Nanobody edits against a Bacilli chorismate mutase domain

The starting design is a 121-residue nanobody with no well-defined seat on its target, a chorismate mutase domain-containing protein from Bacilli. All structures and binding effects described here are computed, not measured.

The target sequence: MLEEQYQKIDGIDQQLAALFEQRMAVVDEIAQIKFDNQIGLTNIQREKAVMDQRLAAVEEPKFEPYIVDLYQTMILIAKQYQVKKMKALKEQAEA

The starting nanobody: QVQLQESGGGLVQPGGSLRLSCAASGFTFSDYDMYWVRQAPEKGLEWVSVILYYRGYAYYADSVKGRFTVSRDNAKNTLYLQMNSLKPEDAAQYYCAKDIVYSPDGLFGVRGQGTQVTVSS

In silico complex, binder last:
């Protein structure tokens, strides 16, 4: 009954996972730069600008609330990763 | 000027609970992600939790995940940390912060005076 729809989502998810890994590789680079230059974890102006840009690009209004939640979740995940990486970098520097 | 004042610390037995508060002023609280950090005796600052300005999405250090809950009340400019199932290793001075900076010299950030949490039988 849903087999065709599940196959379509599976194909889409493969692309999403690859793009997300690419995004996280950039987050990893950002964390290193923030650590090396003592830059704070949060850039509120940048985060709000990214959200505004994504909202402006929405083509289907009914999906807008879900797109907002997606990007906020990705920002949270990026902060989680950065904290963990910078803590490890700090511990390496102390050793 | 940014002002942060933590409160709600105290002495509890292992397995007990505490709720910390952080009163904020001098900045638009609702626009900022907020952090909890802690410092055990003779140790550096350790990150505990972050809560986003957007819808209160939150993340936790592995050591407290499932036991601690961060929340915020933007109408009161107040940040909270509900601490359940407290362990001796949670004993520390707890601070809230508007941002945190990692460097080779440690973890830093603009924070208040802190509030002491002591866990002992």
């Amino acid at each position: 009954m849903l087999e065709e729809q599940y196959q379509k989502i599976d194909g889409i998810d493969q692309q999403l996972a690859a793009l997300f890994e690419q995004r996280m590789a950039v987050v990893d680079e950002i964390a290193q730069i923030k650590f090396d230059n003592q830059i704070g974890l949060t850039n509120i102006q940048r985060e709000k600008a990214v959200m505004d840009q994504r909202l402006a690009a929405v083509e289907e209004p009914k999906f807008e609330p879900y797109i907002v939640d997606l990007y906020q979740t990705m920002i949270l995940i990026a902060k989680q990763y950065q904290v963990k990486k910078m803590k490890a970098l700090k511990e390496q520097a102390e050793a | 000027q940014v002002q942060l004042q933590e409160s709600g610390g105290g002495l509890v037995q292992p397995g007990g609970s505490l709720r910390l508060s952080c009163a904020a002023s001098g900045f638009t609280f609702s626009d900022y992600d907020m952090y909890w950090v802690r410092q055990a005796p003779e140790k550096g600052l350790e990150w505990v939790s972050v809560i986003l300005y957007y819808r209160g999405y939150a993340y936790y250090a592995d050591s407290v995940k499932g036991r601690f809950t961060v929340s915020r009340d933007n109408a009161k400019n107040t940040l909270y940390l509900q601490m359940n199932s407290l362990k001796p290793e949670d004993a520390a001075q707890y601070y809230c912060a508007k941002d945190i900076v990692y460097s080779p010299d440690g973890l830093f950030g603009v924070r208040g005076q802190g509030t002491q949490v002591t866990v002992s039988s």

Residues are numbered sequentially along each chain, not by an antibody scheme. Each mutant is made from and compared with the parent, the best design so far.

We begin with D31P+A58P+S103A, one edit in each CDR, at positions with no assignable contacts. Predicted affinity after these edits is reduced, so the starting design stays. The mutant has no settled pose either, leaving no contacts to explain the loss.

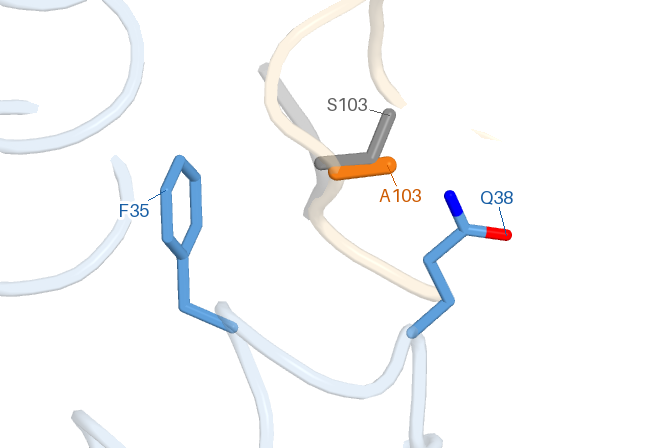
S103A near target Phe35 and Gln38, with the old side chain gray, the new one orange and target residues blue. These views use one predicted model apiece and draw its polar contacts as dashes; the text follows the consensus of the predictions, so the two can differ.

L52W+V101I enlarges Leu52 in CDR2 and Val101 in CDR3, neither of which has a defined partner. With both applied, predicted binding is greatly enhanced, and this becomes the parent. The nanobody now sits in a definite way. Its Trp52 lies against target Leu41, Leu76, Lys79 and Gln80 and hydrogen-bonds to that glutamine, while its Ile101 meets target Gln38. The broad indole plausibly anchors the pose by spanning the leucines and the aliphatic stems of their neighbors, though the two edits are not separated.

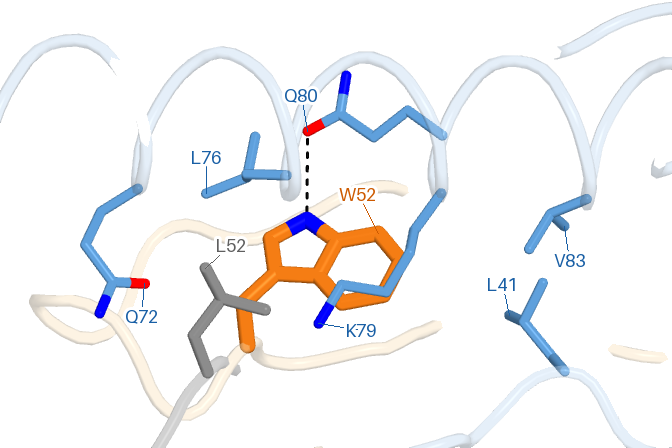
L52W among target Leu41, Leu76, Lys79 and Gln80.

W52L+S103D takes the indole off that patch and puts a charge on binder Ser103, which rests against target Gln38. The result is predicted to be a far looser binder than the parent and is dropped. The defined pose disappears, consistent with leucine being too small for the patch, although the aspartate may contribute.

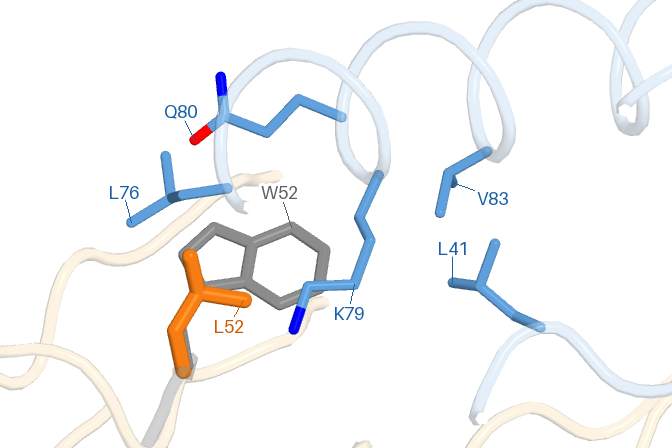
W52L laid onto the parent's pose, with target Leu41, Leu76, Lys79, Gln80 and Val83.

I100F+D105G alters CDR3, where Ile100 makes a main-chain hydrogen bond with target Leu41 and Asp105 grazes target Gln38. Where these edits are made, modelled affinity falls steeply, and the parent stands. The mutant cannot be placed reliably. A bulky ring or a flexible glycine could unsettle the loop that presents that backbone bond.

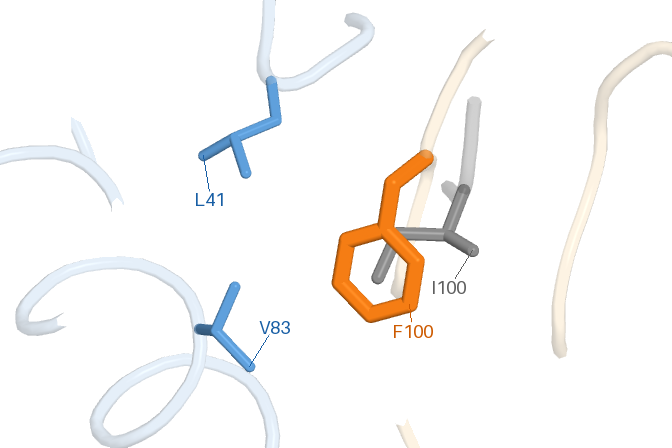
I100F beside target Leu41 and Val83.

Y54L+Y59T+Y102F replaces three binder tyrosines. Tyr54 hydrogen-bonds to target Asp69 and touches Gln72, Tyr59 covers target Gln80 and Val83, and Tyr102 lies among target Phe35, Met86, Lys87 and Lys90. Predicted affinity goes up, and all three edits are carried forward. Leu54 gives up the hydrogen bond but adds target Ile75 and Leu76, Thr59 keeps the same partners, and Phe102 adds target Val83. Binder Asp33 also gains a hydrogen bond to target Thr42 and no longer crowds the like charge of target Glu47. Better nonpolar packing is a likely reason, though no single edit can claim it.

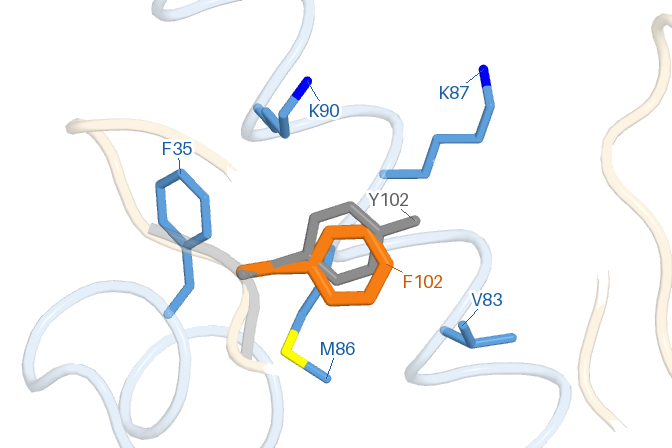
Y102F among target Phe35, Val83, Met86, Lys87 and Lys90.

Y32E+T59I+G106E changes binder Tyr32, on target Ile44; Thr59, on target Gln80 and Val83; and Gly106, just within reach of target Lys90. Of parent and mutant, the better predicted binder is the parent. Glu32 finds no lasting partner, Ile59 touches what threonine did, and Glu106 forms no salt bridge with the lysine. Uncovering target Ile44 may be the cost, along with a lost bond from the binder's Leu45 backbone to target Lys90.

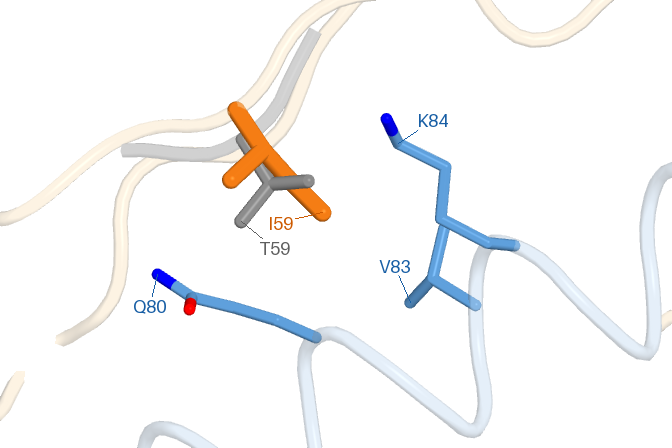
T59I beside target Gln80, Val83 and Lys84.

Y57H+D105A edits binder Tyr57, which leans on target Leu76, and Asp105, at the fringe of target Gln38. Computed affinity after the pair is essentially unchanged, and the parent is kept. His57 still covers the leucine and Ala105 has no steady contact, suggesting that a smaller ring suffices and the acid contributes little.

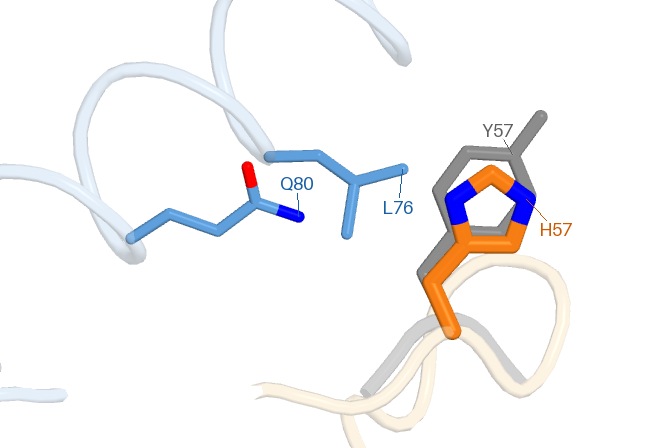
Y57H beside target Leu76 and Gln80.

W52L+L54F+T59Y+I100F changes the CDR2 residues Trp52, Leu54 and Thr59, which together line the target helix from Gln72 to Val83, plus Ile100, which brushes target Gly40 and Leu41. With these applied, binding is expected to be much reduced, and the mutant is set aside. No convincing pose remains. W52L and I100F have each appeared in a mutant that lost its pose, so either is a suspect.

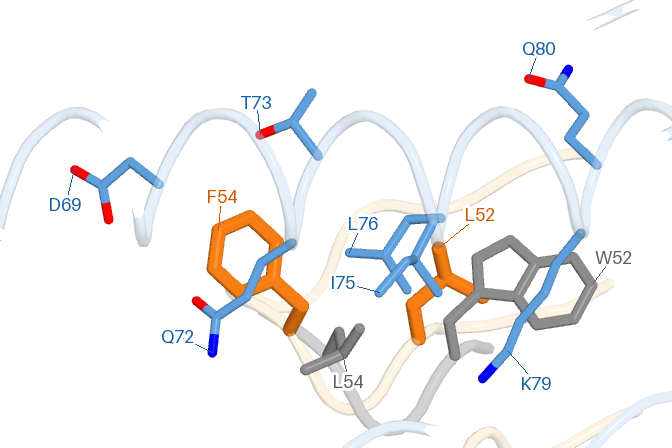
W52L+L54F along target Gln72, Ile75, Leu76, Lys79 and Gln80.

R55G+S103D edits Ser103, against target Gln38, and removes the side chain of binder Arg55. That arginine forms a salt bridge with target Asp69 and hydrogen-bonds to its backbone and to target Gln72 and Thr73. The mutant is modelled as a much looser binder than the parent, which stays. Gly55 holds nothing steadily, while Asp103 still touches target Gln38. The pose shifts, bringing binder Asp33 close to target Glu47 again. The arginine probably pins this end of the interface.

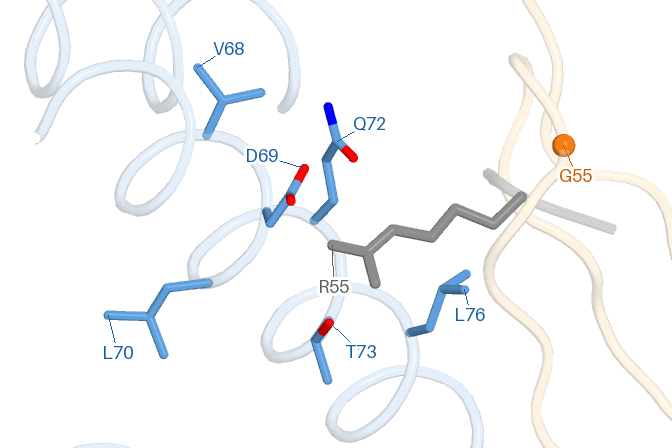
R55G facing target Asp69, Gln72 and Thr73.

Y32I+Y57M+F102L+S103E replaces the binder rings on target Ile44, on Leu76 and in the site around Phe35 and Met86, along with the serine at target Gln38. Where these edits are made, predicted affinity drops sharply, and none is kept. The nanobody has no clear placement. Aliphatic chains may be poor substitutes for the flat rings, but the added charge could matter too.

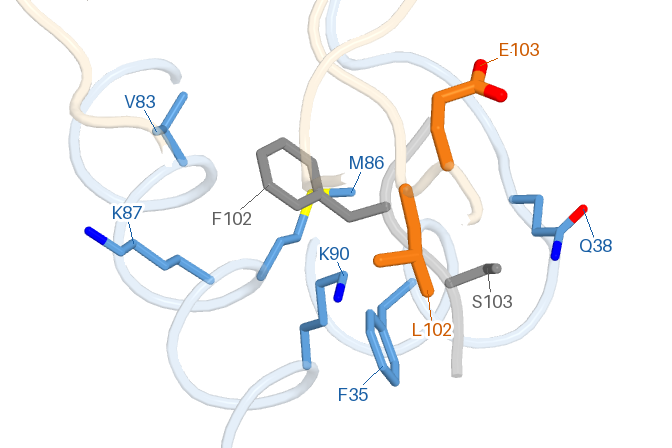
F102L+S103E near target Phe35, Gln38, Met86 and Lys90.

L54I+Y57H+P104A+D105A revisits the pair at target Leu76 and Gln38. It also changes binder Leu54, on target Gln72, Ile75 and Leu76, and Pro104, on target Phe35. Predicted affinity rises, and this mutant is the new parent. Ile54, His57 and Ala104 keep their predecessors' partners, and Ala105 has no persistent one. Since Y57H+D105A alone is about neutral, the gain probably involves L54I, P104A or both. The contacts themselves don't explain it.

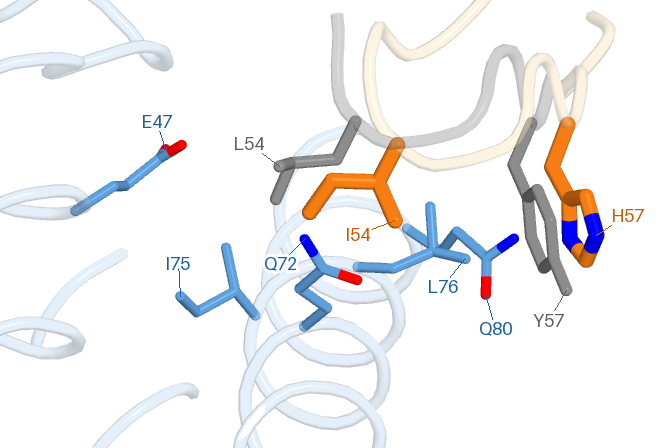
L54I+Y57H against target Gln72, Ile75, Leu76 and Gln80.

D33T+W52Y+Y53N changes binder Trp52, on the patch around target Leu41 and Leu76, and two polar neighbors. Asp33 hydrogen-bonds to target Thr42 and pairs with target Lys79, while Tyr53 hydrogen-bonds to target Glu47. Of the two designs, the parent is by far the better predicted binder. Thr33 and Asn53 both hydrogen-bond to target Lys79, but the salt bridge and their original hydrogen bonds are gone, and Tyr52 misses target Leu41. Neutral bonds to the lysine apparently do not repay those losses.

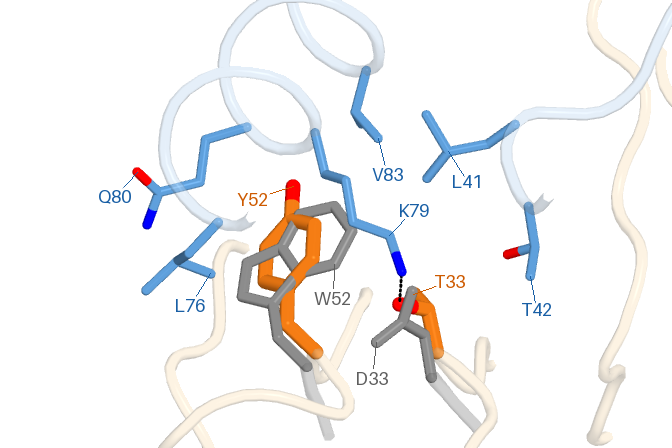
W52Y+D33T near target Leu41, Thr42, Leu76 and Lys79.

W52L+I54Y+R55G+T59Y reworks CDR2, where Trp52 covers the central patch, Ile54 meets target Ile75 and its neighbors, Arg55 holds target Asp69 and Thr73, and Thr59 touches target Val83. Modelled affinity afterward is greatly reduced, so the parent remains. Leu52 reaches only target Leu76 and Lys79, and Gly55 merely skims target Gln72. Tyr54 moves to target Val68 and Gln72, and Tyr59 to target Leu76 and Gln80. A new salt bridge from binder Asp31 to target Lys48 seems unable to offset the thinner packing and missing arginine.

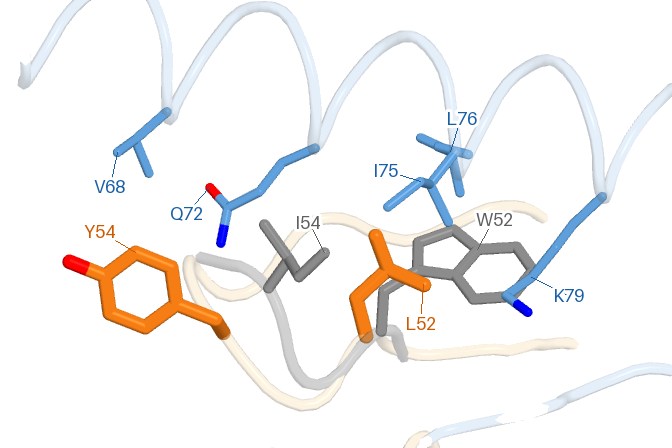
W52L+I54Y with the parent laid onto the mutant's pose, near target Val68, Gln72, Leu76 and Lys79.

R55G+F102Y takes the arginine away from target Asp69 and Thr73 and restores a hydroxyl to the ring lying by target Phe35 and Met86. With both applied, predicted binding is much weaker, and neither is kept. Gly55 has no stable partner, Tyr102 loses target Phe35 and Lys90, and binder Trp52 leaves target Leu41. The pose shifts and binder Asp33 approaches target Glu47, as in R55G+S103D, which points to the shared glycine edit.

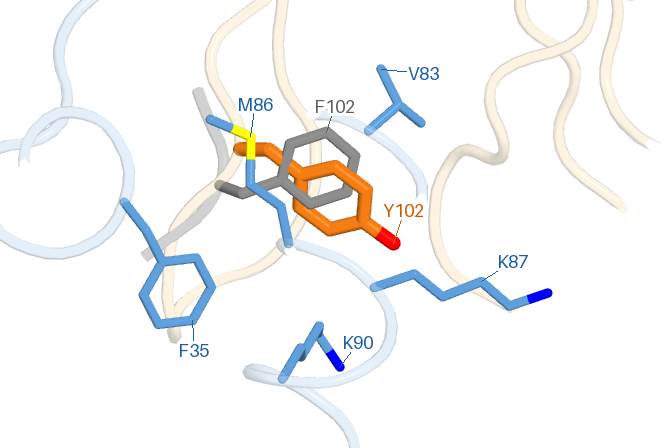
F102Y with target Phe35, Val83, Met86, Lys87 and Lys90.

D33L+Y35V+Y53F+I54V removes the binder's polar groups at Asp33 (bonded to target Thr42 and Lys79), Tyr35 (to target Thr42) and Tyr53 (to target Glu47), and shortens Ile54 by target Ile75. This is computed to be a far looser binder than the parent and is discarded. No reliable pose emerges, perhaps because these polar target residues need partners that hydrocarbon cannot supply.

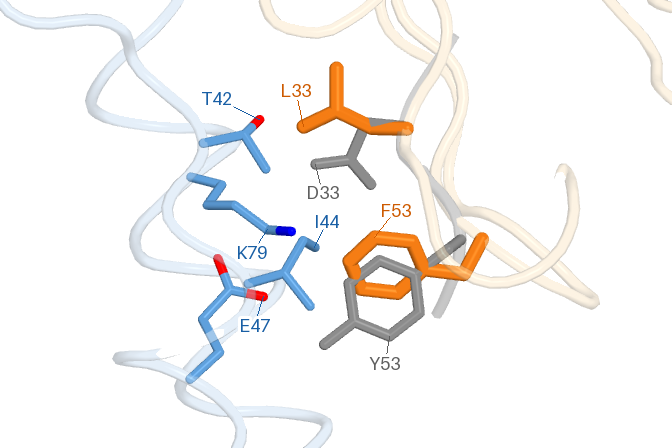
D33L+Y53F laid onto the parent's pose, with target Thr42, Ile44, Glu47 and Lys79.

T59D+S103F changes two small binder residues, Thr59 on target Val83 and Ser103 on target Gln38. Where these edits are made, expected affinity declines, and the parent holds. Asp59 leaves the valine to hydrogen-bond with target Gln80, Phe103 finds no additional partner, and binder Ala61 loses target Lys87. Trading nonpolar contact for a carboxylate that is costly to desolvate may be the problem.

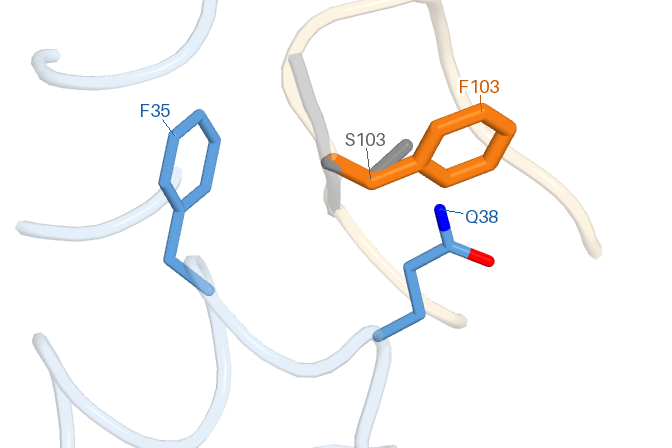
S103F beside target Phe35 and Gln38.

Y35F+R55V+S103E+G106S edits binder Tyr35, bonded to target Thr42, and Arg55, bonded to target Asp69 and Thr73, plus Ser103 and Gly106, by target Gln38 and Lys90 respectively. Predicted affinity goes down a long way, and the parent is retained. The binder's Phe35 now touches target Leu41, its Val55 touches target Leu76, and its Glu103 hydrogen-bonds to target Gln38, while Ser106 remains marginal. These contacts probably cannot replace the bonds made by the arginine and the tyrosine hydroxyl.

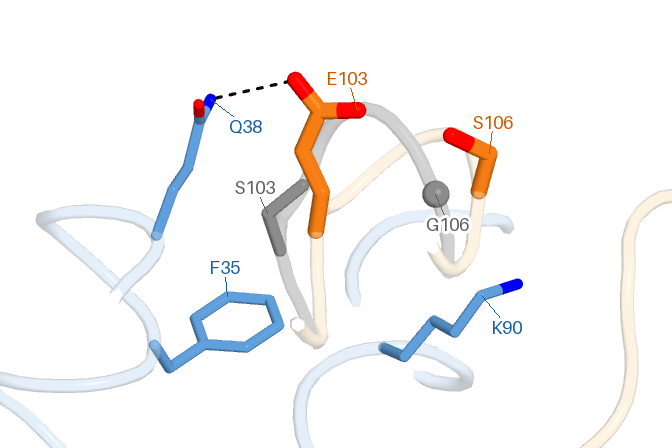
S103E+G106S near target Phe35, Gln38 and Lys90.

W52Y+A104P swaps the indole on the central patch for a phenol and returns proline to binder position 104, against target Phe35. Between mutant and parent, the predictions favor the parent. Tyr52 keeps target Leu76, Lys79 and Gln80 but misses Leu41 and Val83, while Pro104 still meets target Phe35. The smaller ring's shorter reach is a likely cause, though the proline may share the blame.

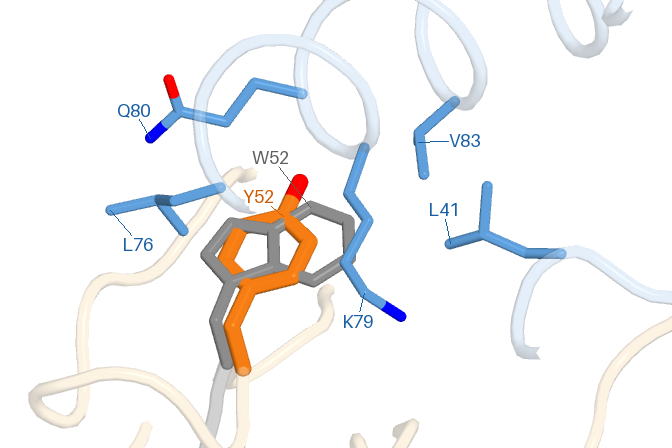
W52Y among target Leu41, Leu76, Lys79, Gln80 and Val83.

The best design overall is therefore the parent established by L54I+Y57H+P104A+D105A. It differs from the start by L52W+Y54I+Y57H+Y59T+V101I+Y102F+P104A+D105A, has a well-defined modelled interface, and is predicted to bind far better.

Its sequence: QVQLQESGGGLVQPGGSLRLSCAASGFTFSDYDMYWVRQAPEKGLEWVSVIWYIRGHATYADSVKGRFTVSRDNAKNTLYLQMNSLKPEDAAQYYCAKDIIFSAAGLFGVRGQGTQVTVSS

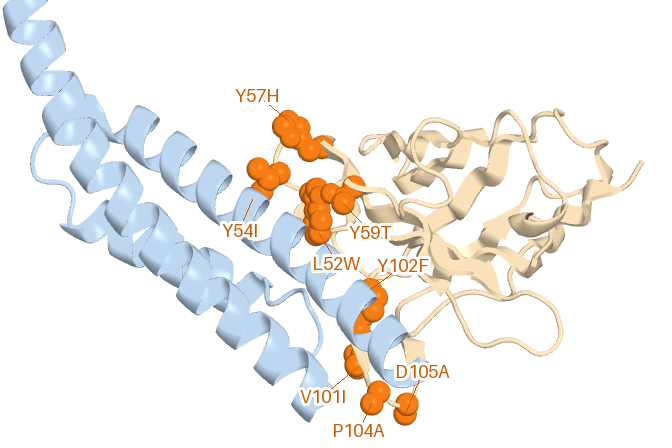
The whole final complex, with the target pale blue, the binder pale orange and side chains that differ from the start as orange spheres.

What the predictions favor against this target is nonpolar packing along its helix from Gln72 to Lys90, held in register by polar bonds. In the binder's CDR2, that means tryptophan at 52 to span from target Leu41 to the helix, and isoleucine or leucine at 54 for target Ile75 and Leu76. Either histidine or tyrosine serves at 57, and threonine suits 59. In CDR3, the favored arrangement has Phe102 between target Phe35 and the helix, Ile101 and Ser103 at target Gln38, and Ala104 on target Phe35, while position 105 seems to matter little.

The favored polar partners are binder Arg55 for target Asp69 and Thr73, Asp33 for target Thr42 and Lys79, and the hydroxyls of Tyr35 and Tyr53 for target Thr42 and Glu47. The framework adds untested contacts, including Trp47 on target Val83 and Lys87 and a salt bridge from Asp62 to target Lys84.

The predictions disfavor designs that shrink binder Trp52, remove Arg55, strip the polar groups from 33, 35 and 53, or give up the rings at 32 and 102. They also disfavor those with phenylalanine at 100 or an acid at 59 or 103. Because every mutant combines edits, the recurring patterns at 52 and 55 are the firmest guide.